The target is a MarR-family DNA-binding transcriptional regulator from Paenibacillus. Its site combines polar and charged helix surfaces with strands and loops that expose several hydrophobic side chains.

Target sequence: MTHSAEKEILLNEMLVQVGLIQKKFQSEGEDEEKRWMMAQTKDPKAIQFLKETSTIMLHVIDAIGEMQPVNGIAISKHFGIPRGSISKLTRRLVEQEVINSENLPGNKKEVWFSLTPLGQSIYDLHKNLHAQIGQNVRKFLGRYSIEQMKFLLQCMKDTSQTSWVADETKERKEAPQETSAMSDMLALLQQLDDRKLKKAKELIQVAFFD

The binder is an antibody Fv, with VH and VL each numbered sequentially.

Starting design: VH: QVQLQESGPGLVAPSQSLSITCTVSGFSLTLSVINWVRQPPGKGLEWLGMILGYDDTAYNSALKSRLSISKDNSKSQVFLKMNSLHTDDTARYYCARVRYNAFAYWGQGTTVTVSS VL: DIVLTQSPASLSASVGETVTITCRASGNLYDNFAWYQQKQGKSPQLLVYYAKTLLDGVPSRFSGSGSGTQYSLKINSLQPDDFGSYYCQHPSPLTTFGGGTKLEIK

Predicted starting complex, target first:
């Protein structure tokens, strides 16, 4: 088998694996995560909520749990999304008895939110899920040698800085630099500090992943 | 490990200002809600105010005109300032972190005595 | 504004006894309610949050109960380490503490 032919076979197989990874993190991952959380509780109200909830609702619950007592304006700023969208989400969470709402004395227009006992249990389940995922990811990656980790790390860095859509000719000897919607998004995100990056992630989830 | 530690002046004269620093570790201050509470000798707990994750503040209405809470996220520090001190402001001052919609983590407190 | 009325203000009891401390609110708290223990010379420590949930590491002889406007902390089979002051709290946007209960050895 020629060097060029072997390389082409590996490239095709790598592209298949990228597609499978993408599919796993989209819809299949969300169903698995919900099933895991539902298996960790015997509370029928929590199970019913988890069946019907969305990723965006879980992130709103996370934000309230981190910042409570918190108002809708602060949640809107945190996610960088319209107050109307936050108002719809928080109204549903109040109706489902996941959060409480209160007014400050003398200000009936400003509503403050905090978790209920049910809401706290959902928050804890979701945090435990991410802790479990983190532990499993660390255990999985620990199977590689230090040299393998260095190689994988370099591949991840190169991937985060490569355009996958646009082709732009510049003075580069090894590979052309390409620009894509994904690469443009990554470049913008890389300019953000940790606080703004968290906001950008939450905004994307709220805006596009109902 | 979550920790909070208060540091303050110990002894302050009446009519002067009080500044207390709460230094935190084991968590990110940026989005956290931090509360200030004081306890006069032999008396109960009195809430002073709080600073929220986006730097908004709320204060005990009886003390509002004399209080200011601020923070520096890069130094992991929260600051309490109180003006126009009286001998009645003698107390142990605490900072506390909110979790579970309750004050789950407390500093050790720092005693401030207001005396001429 | 919510007012918390905590009773009794002081309580004497012997090791092995069961005691109950109560806290009455001026309005419905919807289980947004906590109990704290403060031993002499120490910081307050959270015991119970959301009215009934024990913080991890708190002995099971402690229990919170109640709803609406009336809440209670029960301590079964008192131990020497349980003596000190107890405070109730509503962690509204403007936090309110009860006046405290000093639990003393008889």
């Amino acid at each position: 088998m020629t060097h060029s032919a072997e390389k082409e076979i590996l490239l095709n197989e790598m592209l298949v694996q990228v597609g499978l990874i993408q599919k796993k993190f989209q819809s299949e991952g969300e169903d698995e995560e919900k099933r895991w959380m539902m298996a960790q509780t015997k509370d029928p109200k929590a199970i019913q909520f988890l069946k019907e909830t969305s990723t965006i609702m879980l992130h709103v619950i996370d934000a309230i749990g981190e910042m409570q007592p918190v108002n809708g304006i602060a949640i809107s700023k945190h996610f960088g999304i319209p107050r109307g969208s936050i108002s719809k989400l928080t109204r549903r969470l109040v109706e489902q008895e996941v959060i409480n709402s209160e007014n400050l004395p003398g200000n009936k227009k400003e509503v403050w939110f905090s978790l209920t006992p049910l809401g706290q249990s959902i928050y804890d389940l979701h945090k435990n899920l991410h802790a479990q995922i983190g532990q499993n990811v660390r255990k999985f990656l620990g199977r590689y040698s230090i040299e393998q980790m260095k190689f994988l790390l370099q591949c991840m860095k190169d991937t985060s800085q490569t355009s996958w859509v646009a082709d732009e000719t510049k003075e580069r000897k090894e590979a052309p630099q390409e620009t894509s919607a994904m690469s443009d998004m990554l470049a913008l995100l890389q300019q953000l500090d940790d606080r703004k990056l968290k906001k950008a992630k939450e905004l994307i989830q709220v805006a596009f992943f109902d | 490990q979550v920790q909070l530690q208060e540091s303050g002046p110990g002894l302050v004269a009446p009519s002067q200002s009080l500044s207390i620093t709460c230094t935190v570790s084991g968590f990110s201050l940026t989005l956290s809600v931090i509360n200030w509470v004081r306890q006069p000798p032999g008396k109960g707990l009195e809430w002073l105010g709080m600073i929220l994750g986006y730097d908004d503040t709320a204060y005990n209405s009886a003390l509002k005109s004399r209080l200011s809470i601020s923070k520096d996220n890069s130094k992991s520090q929260v600051f309490l300032k109180m003006n126009s001190l009286h001998t009645d402001d003698t107390a142990r001052y605490y900072c506390a972190r909110v979790r579970y919609n309750a004050f789950a983590y407390w500093g050790q407190g720092t005693t401030v005595t207001v005396s001429s | 504004d919510i007012v918390l009325t905590q009773s009794p203000a002081s309580l004497s009891a012997s090791v092995g006894e069961t005691v109950t401390i109560t806290c009455r609110a001026s309005g419905n708290l919807y289980d947004n309610f906590a109990w704290y223990q403060q031993k002499q010379g120490k910081s307050p420590q959270l015991l119970v949050y959301y009215a009934k949930t024990l913080l991890d590491g708190v002995p099971s002889r402690f229990s919170g109960s109640g709803s609406g406007t009336q809440y209670s902390l029960k301590i079964n089979s008192l131990q020497p380490d349980d003596f000190g002051s107890y405070y109730c709290q509503h962690p509204s946007p403007l936090t309110t503490f009860g006046g405290g209960t000093k639990l003393e050895i008889k």

None of these binders has been made or assayed; all structures and binding effects are predictions. Each candidate is built on and compared with the baseline, the best design so far.

## Candidate 1: VH Y54V and VL Y50E

VH Y54, in CDR-H2, only grazes target A74. VL Y50, in CDR-L2, lies against target L115, T116, P117 and Q120, hydrogen bonding to Q120 and the L115 backbone. The candidate scores far below the starting design and has no reliable pose. Losing the well-connected VL tyrosine is the likelier cause, although the changes are not separated.

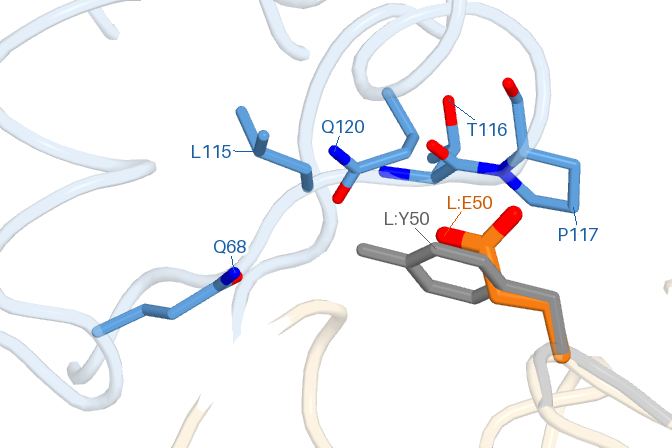
VL Y50E overlaid on the earlier pose near target L115, T116, P117 and Q120, with the old side chain gray, the new one orange and target residues blue. These views use one predicted model apiece and draw its polar contacts as dashes; the text counts only contacts that most of the models share.

## Candidate 2: VH R99L and Y100I

In CDR-H3, VH R99 forms a salt bridge with target E66 and a hydrogen bond to target Y123, while VH Y100 rests on target Q120. Replacing both is predicted to weaken binding greatly. No dependable pose emerges. Leucine can make neither of arginine's polar interactions, which may contribute.

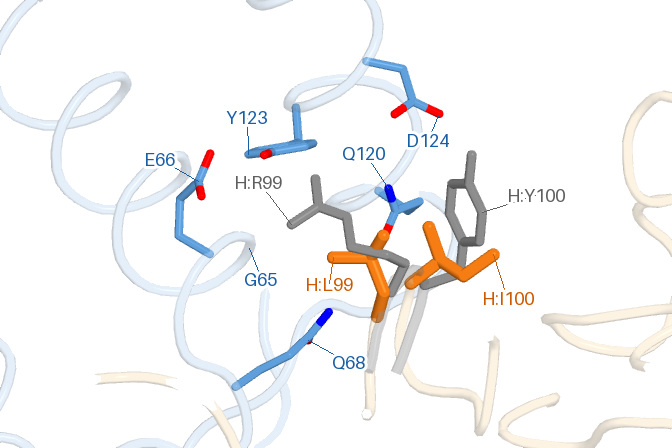
VH R99L and Y100I with target E66, Q120 and Y123.

## Candidate 3: VH L31E and R99Y

VH L31, in CDR-H1, contacts target M67, and VH R99 engages target E66 and Y123. This pair comes out far behind in the prediction, with its placement uncertain. Either change could be responsible: one puts charge at a hydrophobic contact, and the other removes a salt bridge.

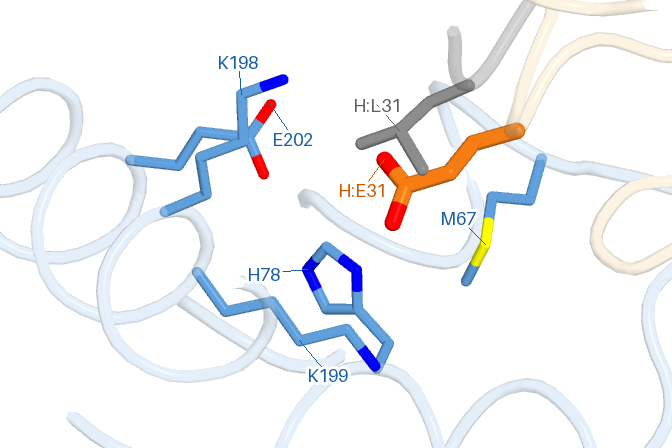
VH L31E with target M67, H78, K198, K199 and E202.

## Candidate 4: VL Y50D and S92R

VL Y50 covers target L115 to P117 and Q120, whereas VL S92, in CDR-L3, merely brushes target E102. The result scores far below the baseline and cannot be placed with confidence. Both acidic replacements of VL Y50 accompany large losses, suggesting that its ring matters, though neither is tested alone.

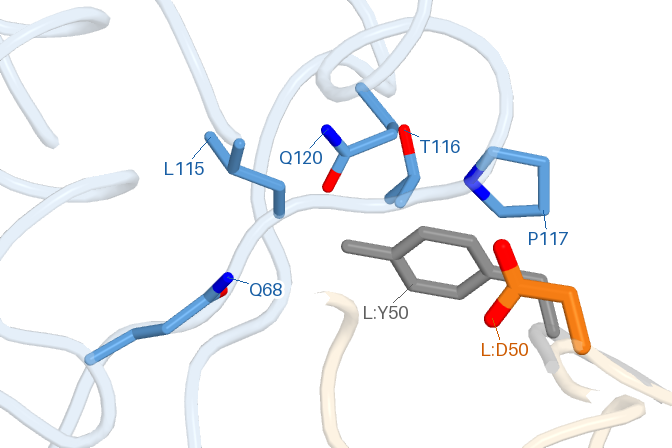
VL Y50D with target L115, T116, P117 and Q120.

## Candidate 5: VL P93L

VL P93, in CDR-L3, sits against target L104 and W112. Leucine here is predicted to strengthen binding, and it enters the baseline.

It keeps both contacts, reaches target P69 and E102, and hydrogen bonds to E102 through its backbone. Unlike proline, leucine has a backbone NH and a projecting hydrophobic side chain, and both plausibly help. Elsewhere, VH V33 shifts from target M67 to P69, VH D56 meets target W112, and VH N101 loses its packing against target Q68.

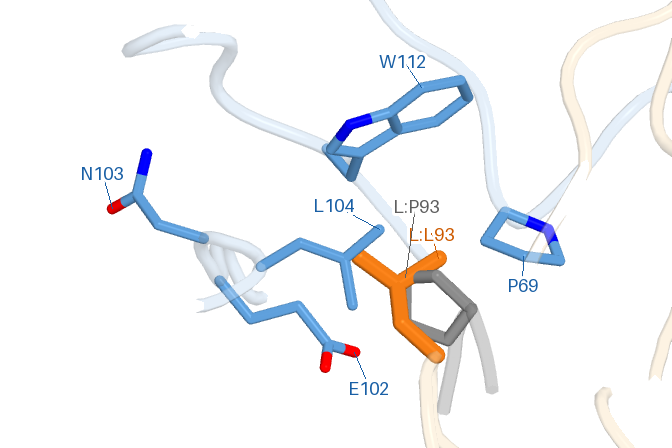
VL P93L with target P69, E102, L104 and W112.

## Candidate 6: VL L93W

Tryptophan replaces the leucine that spans target P69, E102, L104 and W112. The candidate falls far behind in the prediction. The ring touches target L104, P105 and W112, but the P69 and E102 contacts and the backbone hydrogen bond disappear, as does a bond from VL N32 to target N100. Tryptophan is probably too bulky to sit as leucine does.

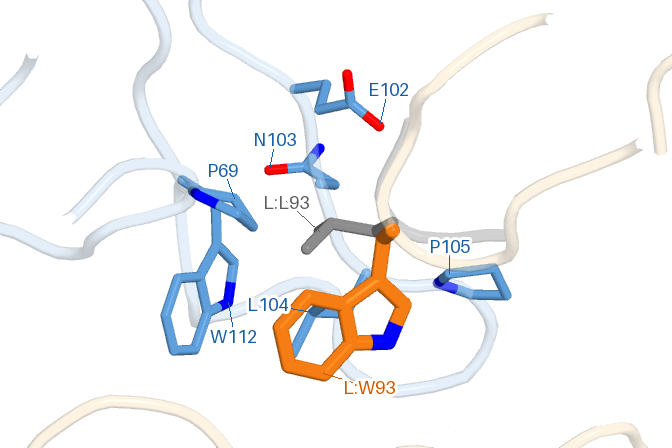
VL L93W with target P69, E102, L104, P105 and W112.

## Candidate 7: VH D56G

VH D56, in CDR-H2, leans on target W112. Glycine scores about level with the baseline and is not adopted. It makes no consistent target contact, so the aspartate seems to offer little net benefit.

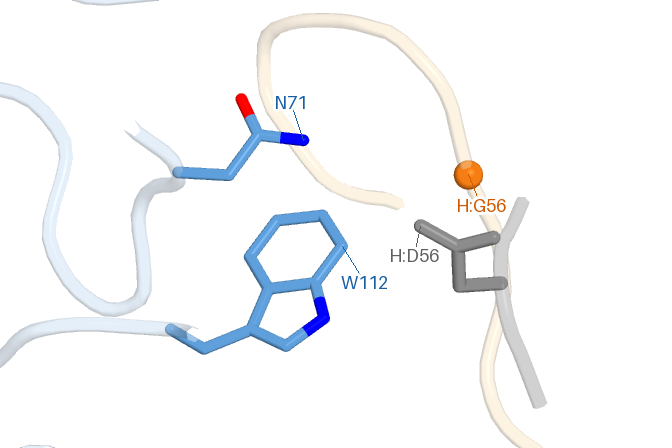
VH D56G with target N71 and W112.

## Candidate 8: VH L52K

VH L52, also in CDR-H2, packs against target P69 and W112. The change is predicted to weaken binding. Lysine touches the same residues, so the contacts alone do not explain the loss; placing a charge against two largely nonpolar rings may be costly.

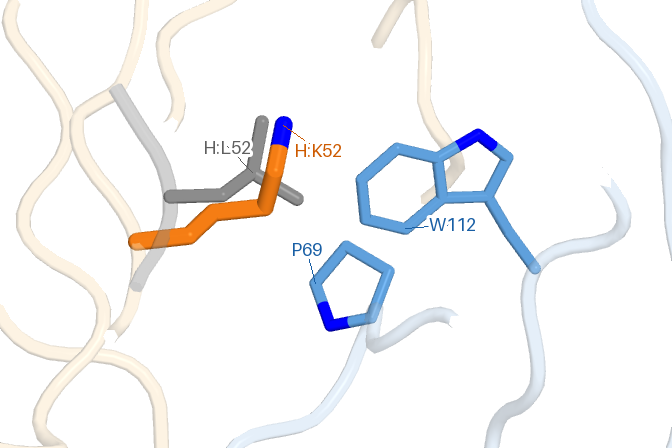
VH L52K with target P69 and W112.

## Candidate 9: VH V33I and R99K

VH V33, in CDR-H1, contacts target P69. VH R99 pairs with target E66 and hydrogen bonds to target Y123 and the G65 backbone. Together, these conservative changes score far below the baseline and yield no trustworthy pose. Lysine retains the charge but may not reproduce arginine's spread of hydrogen bonds, and the larger isoleucine could also crowd the interface.

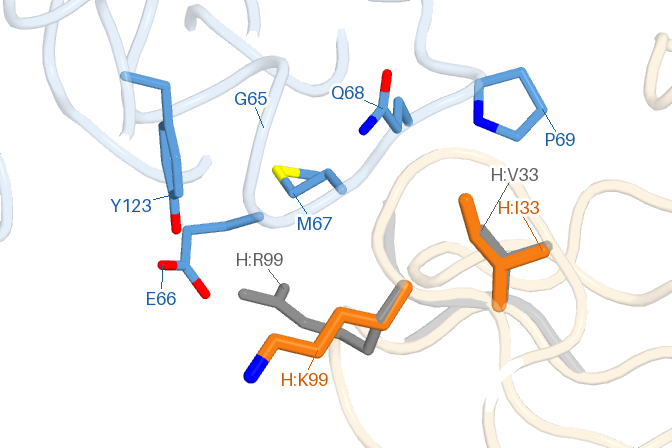
VH V33I and R99K overlaid on the earlier pose near target G65, E66, P69 and Y123.

## Candidate 10: VH Y54N and VL L93F

VH Y54 now rests on target A74, and VL L93 contacts target P69, E102, L104 and W112. The prediction puts this candidate far behind, without a settled pose. A poor fit for aromatic rings at VL 93 would agree with the tryptophan result, but the VH change may share responsibility.

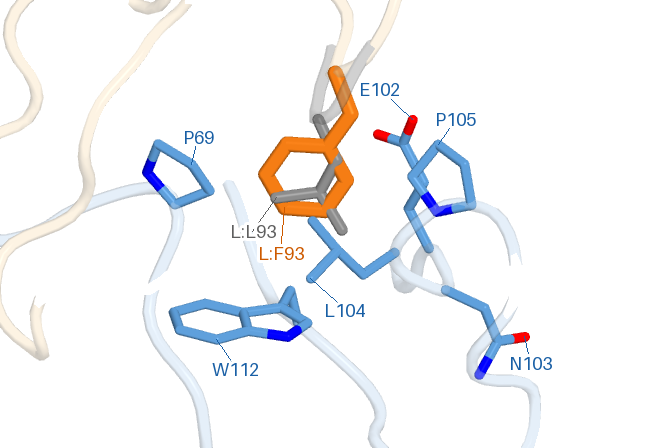
VL L93F with target P69, E102, L104 and W112.

## Candidate 11: VH N101Q

VH N101, in CDR-H3, makes only glancing contact with target Q68, S114 and L115. Glutamine scores below the baseline. It gains a hydrogen bond to target S114, while the bond between VL N32 and target N100 is lost. The longer side chain may disturb the surrounding fit, though the contacts do not settle the cause.

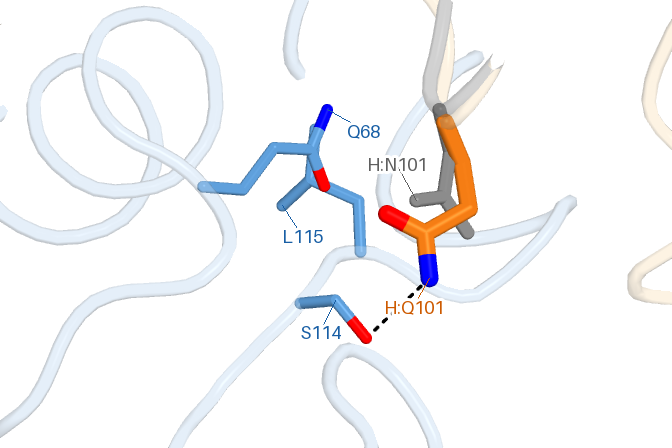
VH N101Q with target Q68, S114 and L115.

## Candidate 12: VL Y30W

VL Y30, in CDR-L1, just reaches target P117. Predicted binding is essentially unchanged with tryptophan, and tyrosine stays. The new ring finds no stable target contact, consistent with a peripheral position.

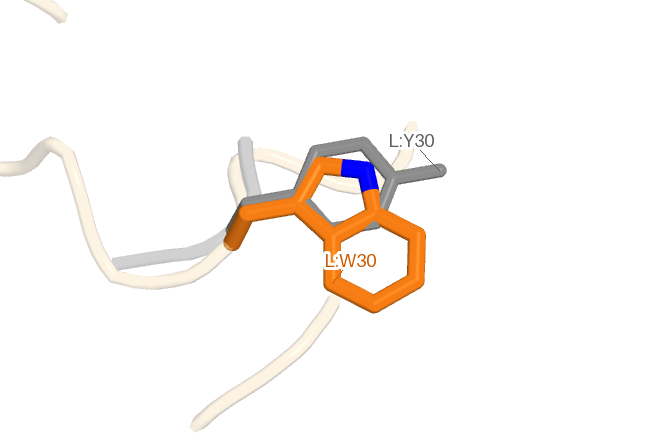
VL Y30W, with no target residue near enough to be drawn.

## Candidate 13: VH V98T and Y100N

In the current baseline, both CDR-H3 residues lightly touch target Q68, and VH Y100 also skims target Q120. The candidate comes out ahead in the prediction, so both changes join VL P93L.

VH N100 packs against target Q120 and hydrogen bonds to it, while VH T98 remains marginal at target Q68. The amide pairing is a plausible source of the gain, but neither change is isolated. The bond from VL N32 to target N100 is lost here too, suggesting that it is dispensable.

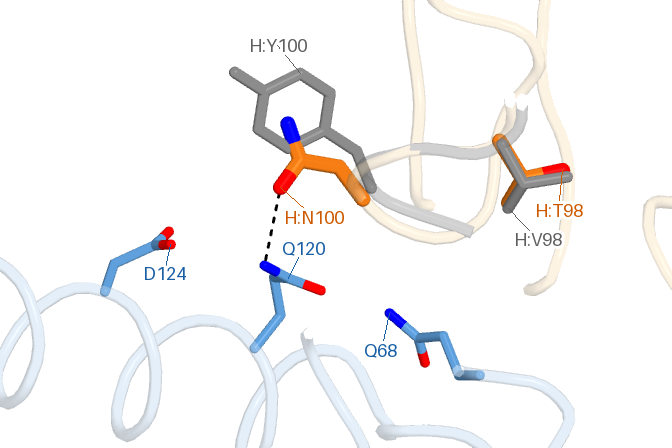
VH V98T and Y100N with target Q68, Q120 and D124.

## Candidate 14: VL Y50I and L93I

VL Y50 lies along target L115 to P117 and Q120, and VL L93 now contacts target N103 as well as P69, E102, L104 and W112. Isoleucine at both positions is predicted to weaken binding sharply.

VL I50 retains only target P117 and Q120, VL I93 retains only target L104 and W112, and both positions lose their hydrogen bonds. New contacts from VH Y54 to target H78 and VL D31 to target P117 apparently do not compensate. Isoleucine lacks tyrosine's ring and hydroxyl and branches closer to the backbone than leucine, so both changes may contribute.

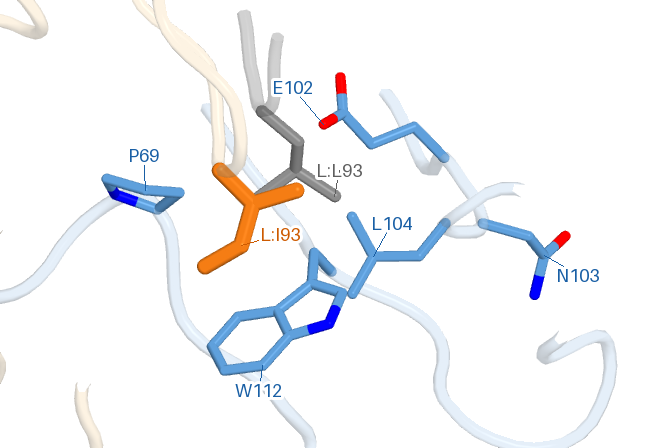
VL L93I with target P69, E102, N103, L104 and W112.

## Candidate 15: VL L93N

Asparagine replaces the same leucine, which touches target P69, E102 to L104 and W112. It scores below the baseline.

The new residue hydrogen bonds to target E102 and the N103 backbone and contacts L104, but loses P69 and W112. Elsewhere, VH W47 meets target P105, VH A58 meets target L104, and VH D56 no longer sits close to the like-charged target E110. These gains seem not to replace leucine's hydrophobic packing.

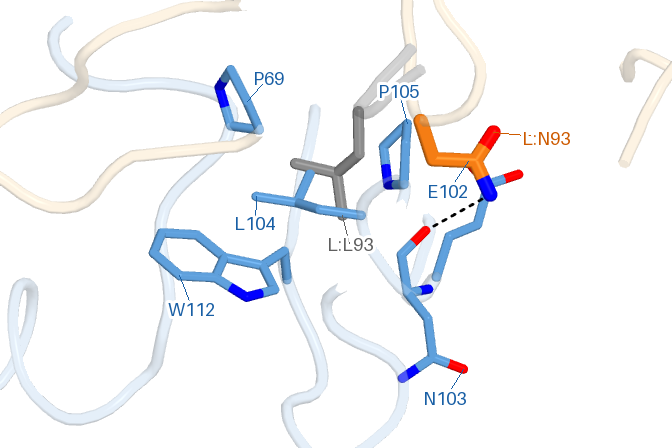
VL L93N with target P69, E102, N103, L104 and W112.

## Candidate 16: VH L52M

Methionine replaces the CDR-H2 leucine lying against target P69 and W112. The candidate scores above the baseline, and the change is kept. Its contact partners are identical and so do not explain the gain. A flexible, uncharged chain may fit these rings more closely without the charge that lysine brings.

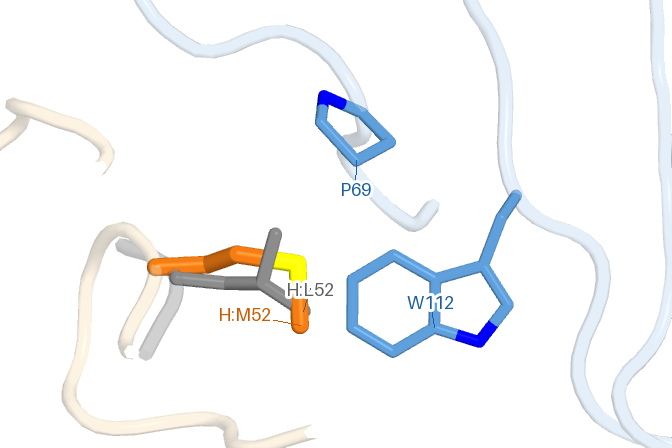
VH L52M with target P69 and W112.

## Final design and target preferences

The best design carries VH L52M, V98T and Y100N with VL P93L. It scores far above the starting design, and its predicted interface is moderately confident.

Final design: VH: QVQLQESGPGLVAPSQSLSITCTVSGFSLTLSVINWVRQPPGKGLEWLGMIMGYDDTAYNSALKSRLSISKDNSKSQVFLKMNSLHTDDTARYYCARTRNNAFAYWGQGTTVTVSS VL: DIVLTQSPASLSASVGETVTITCRASGNLYDNFAWYQQKQGKSPQLLVYYAKTLLDGVPSRFSGSGSGTQYSLKINSLQPDDFGSYYCQHPSLLTTFGGGTKLEIK

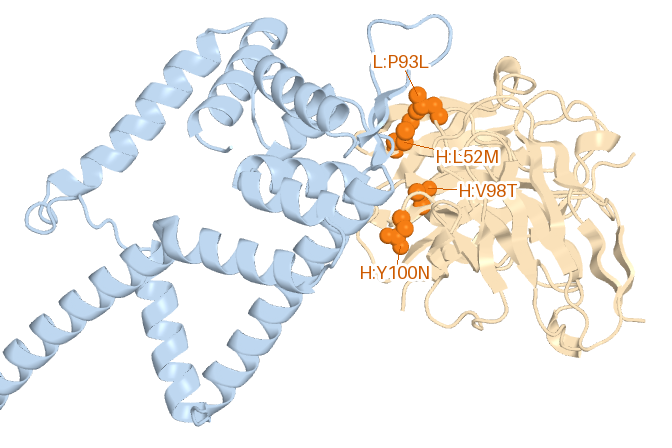
The final complex, with the target pale blue, the binder pale orange and side chains that differ from the start as orange spheres.

The predictions favor medium-sized, nonpolar side chains over target P69, L104 and W112. Leucine does best among the residues tried at VL 93, and methionine at VH 52, with VH V33, VH M50 and VL L94 completing the patch. Nearby, VH L31 covers target M67, and VH Y54 meets target A74, K77 and the H78 backbone.

Around this patch, the predictions favor specific polar partners: arginine at VH 99 for target E66 and Y123, tyrosine at VL 50 for target L115 to P117 and Q120, and asparagine at VH 100, introduced with VH T98, for target Q120.

They disfavor aromatic bulk or a small polar residue at VL 93, lysine at VH 52 and glutamine at VH 101. Every candidate replacing VH R99 or VL Y50 falls far behind, always with a second change present, so both are best retained. The changes tried at VH 56 and VL 30 make little predicted difference.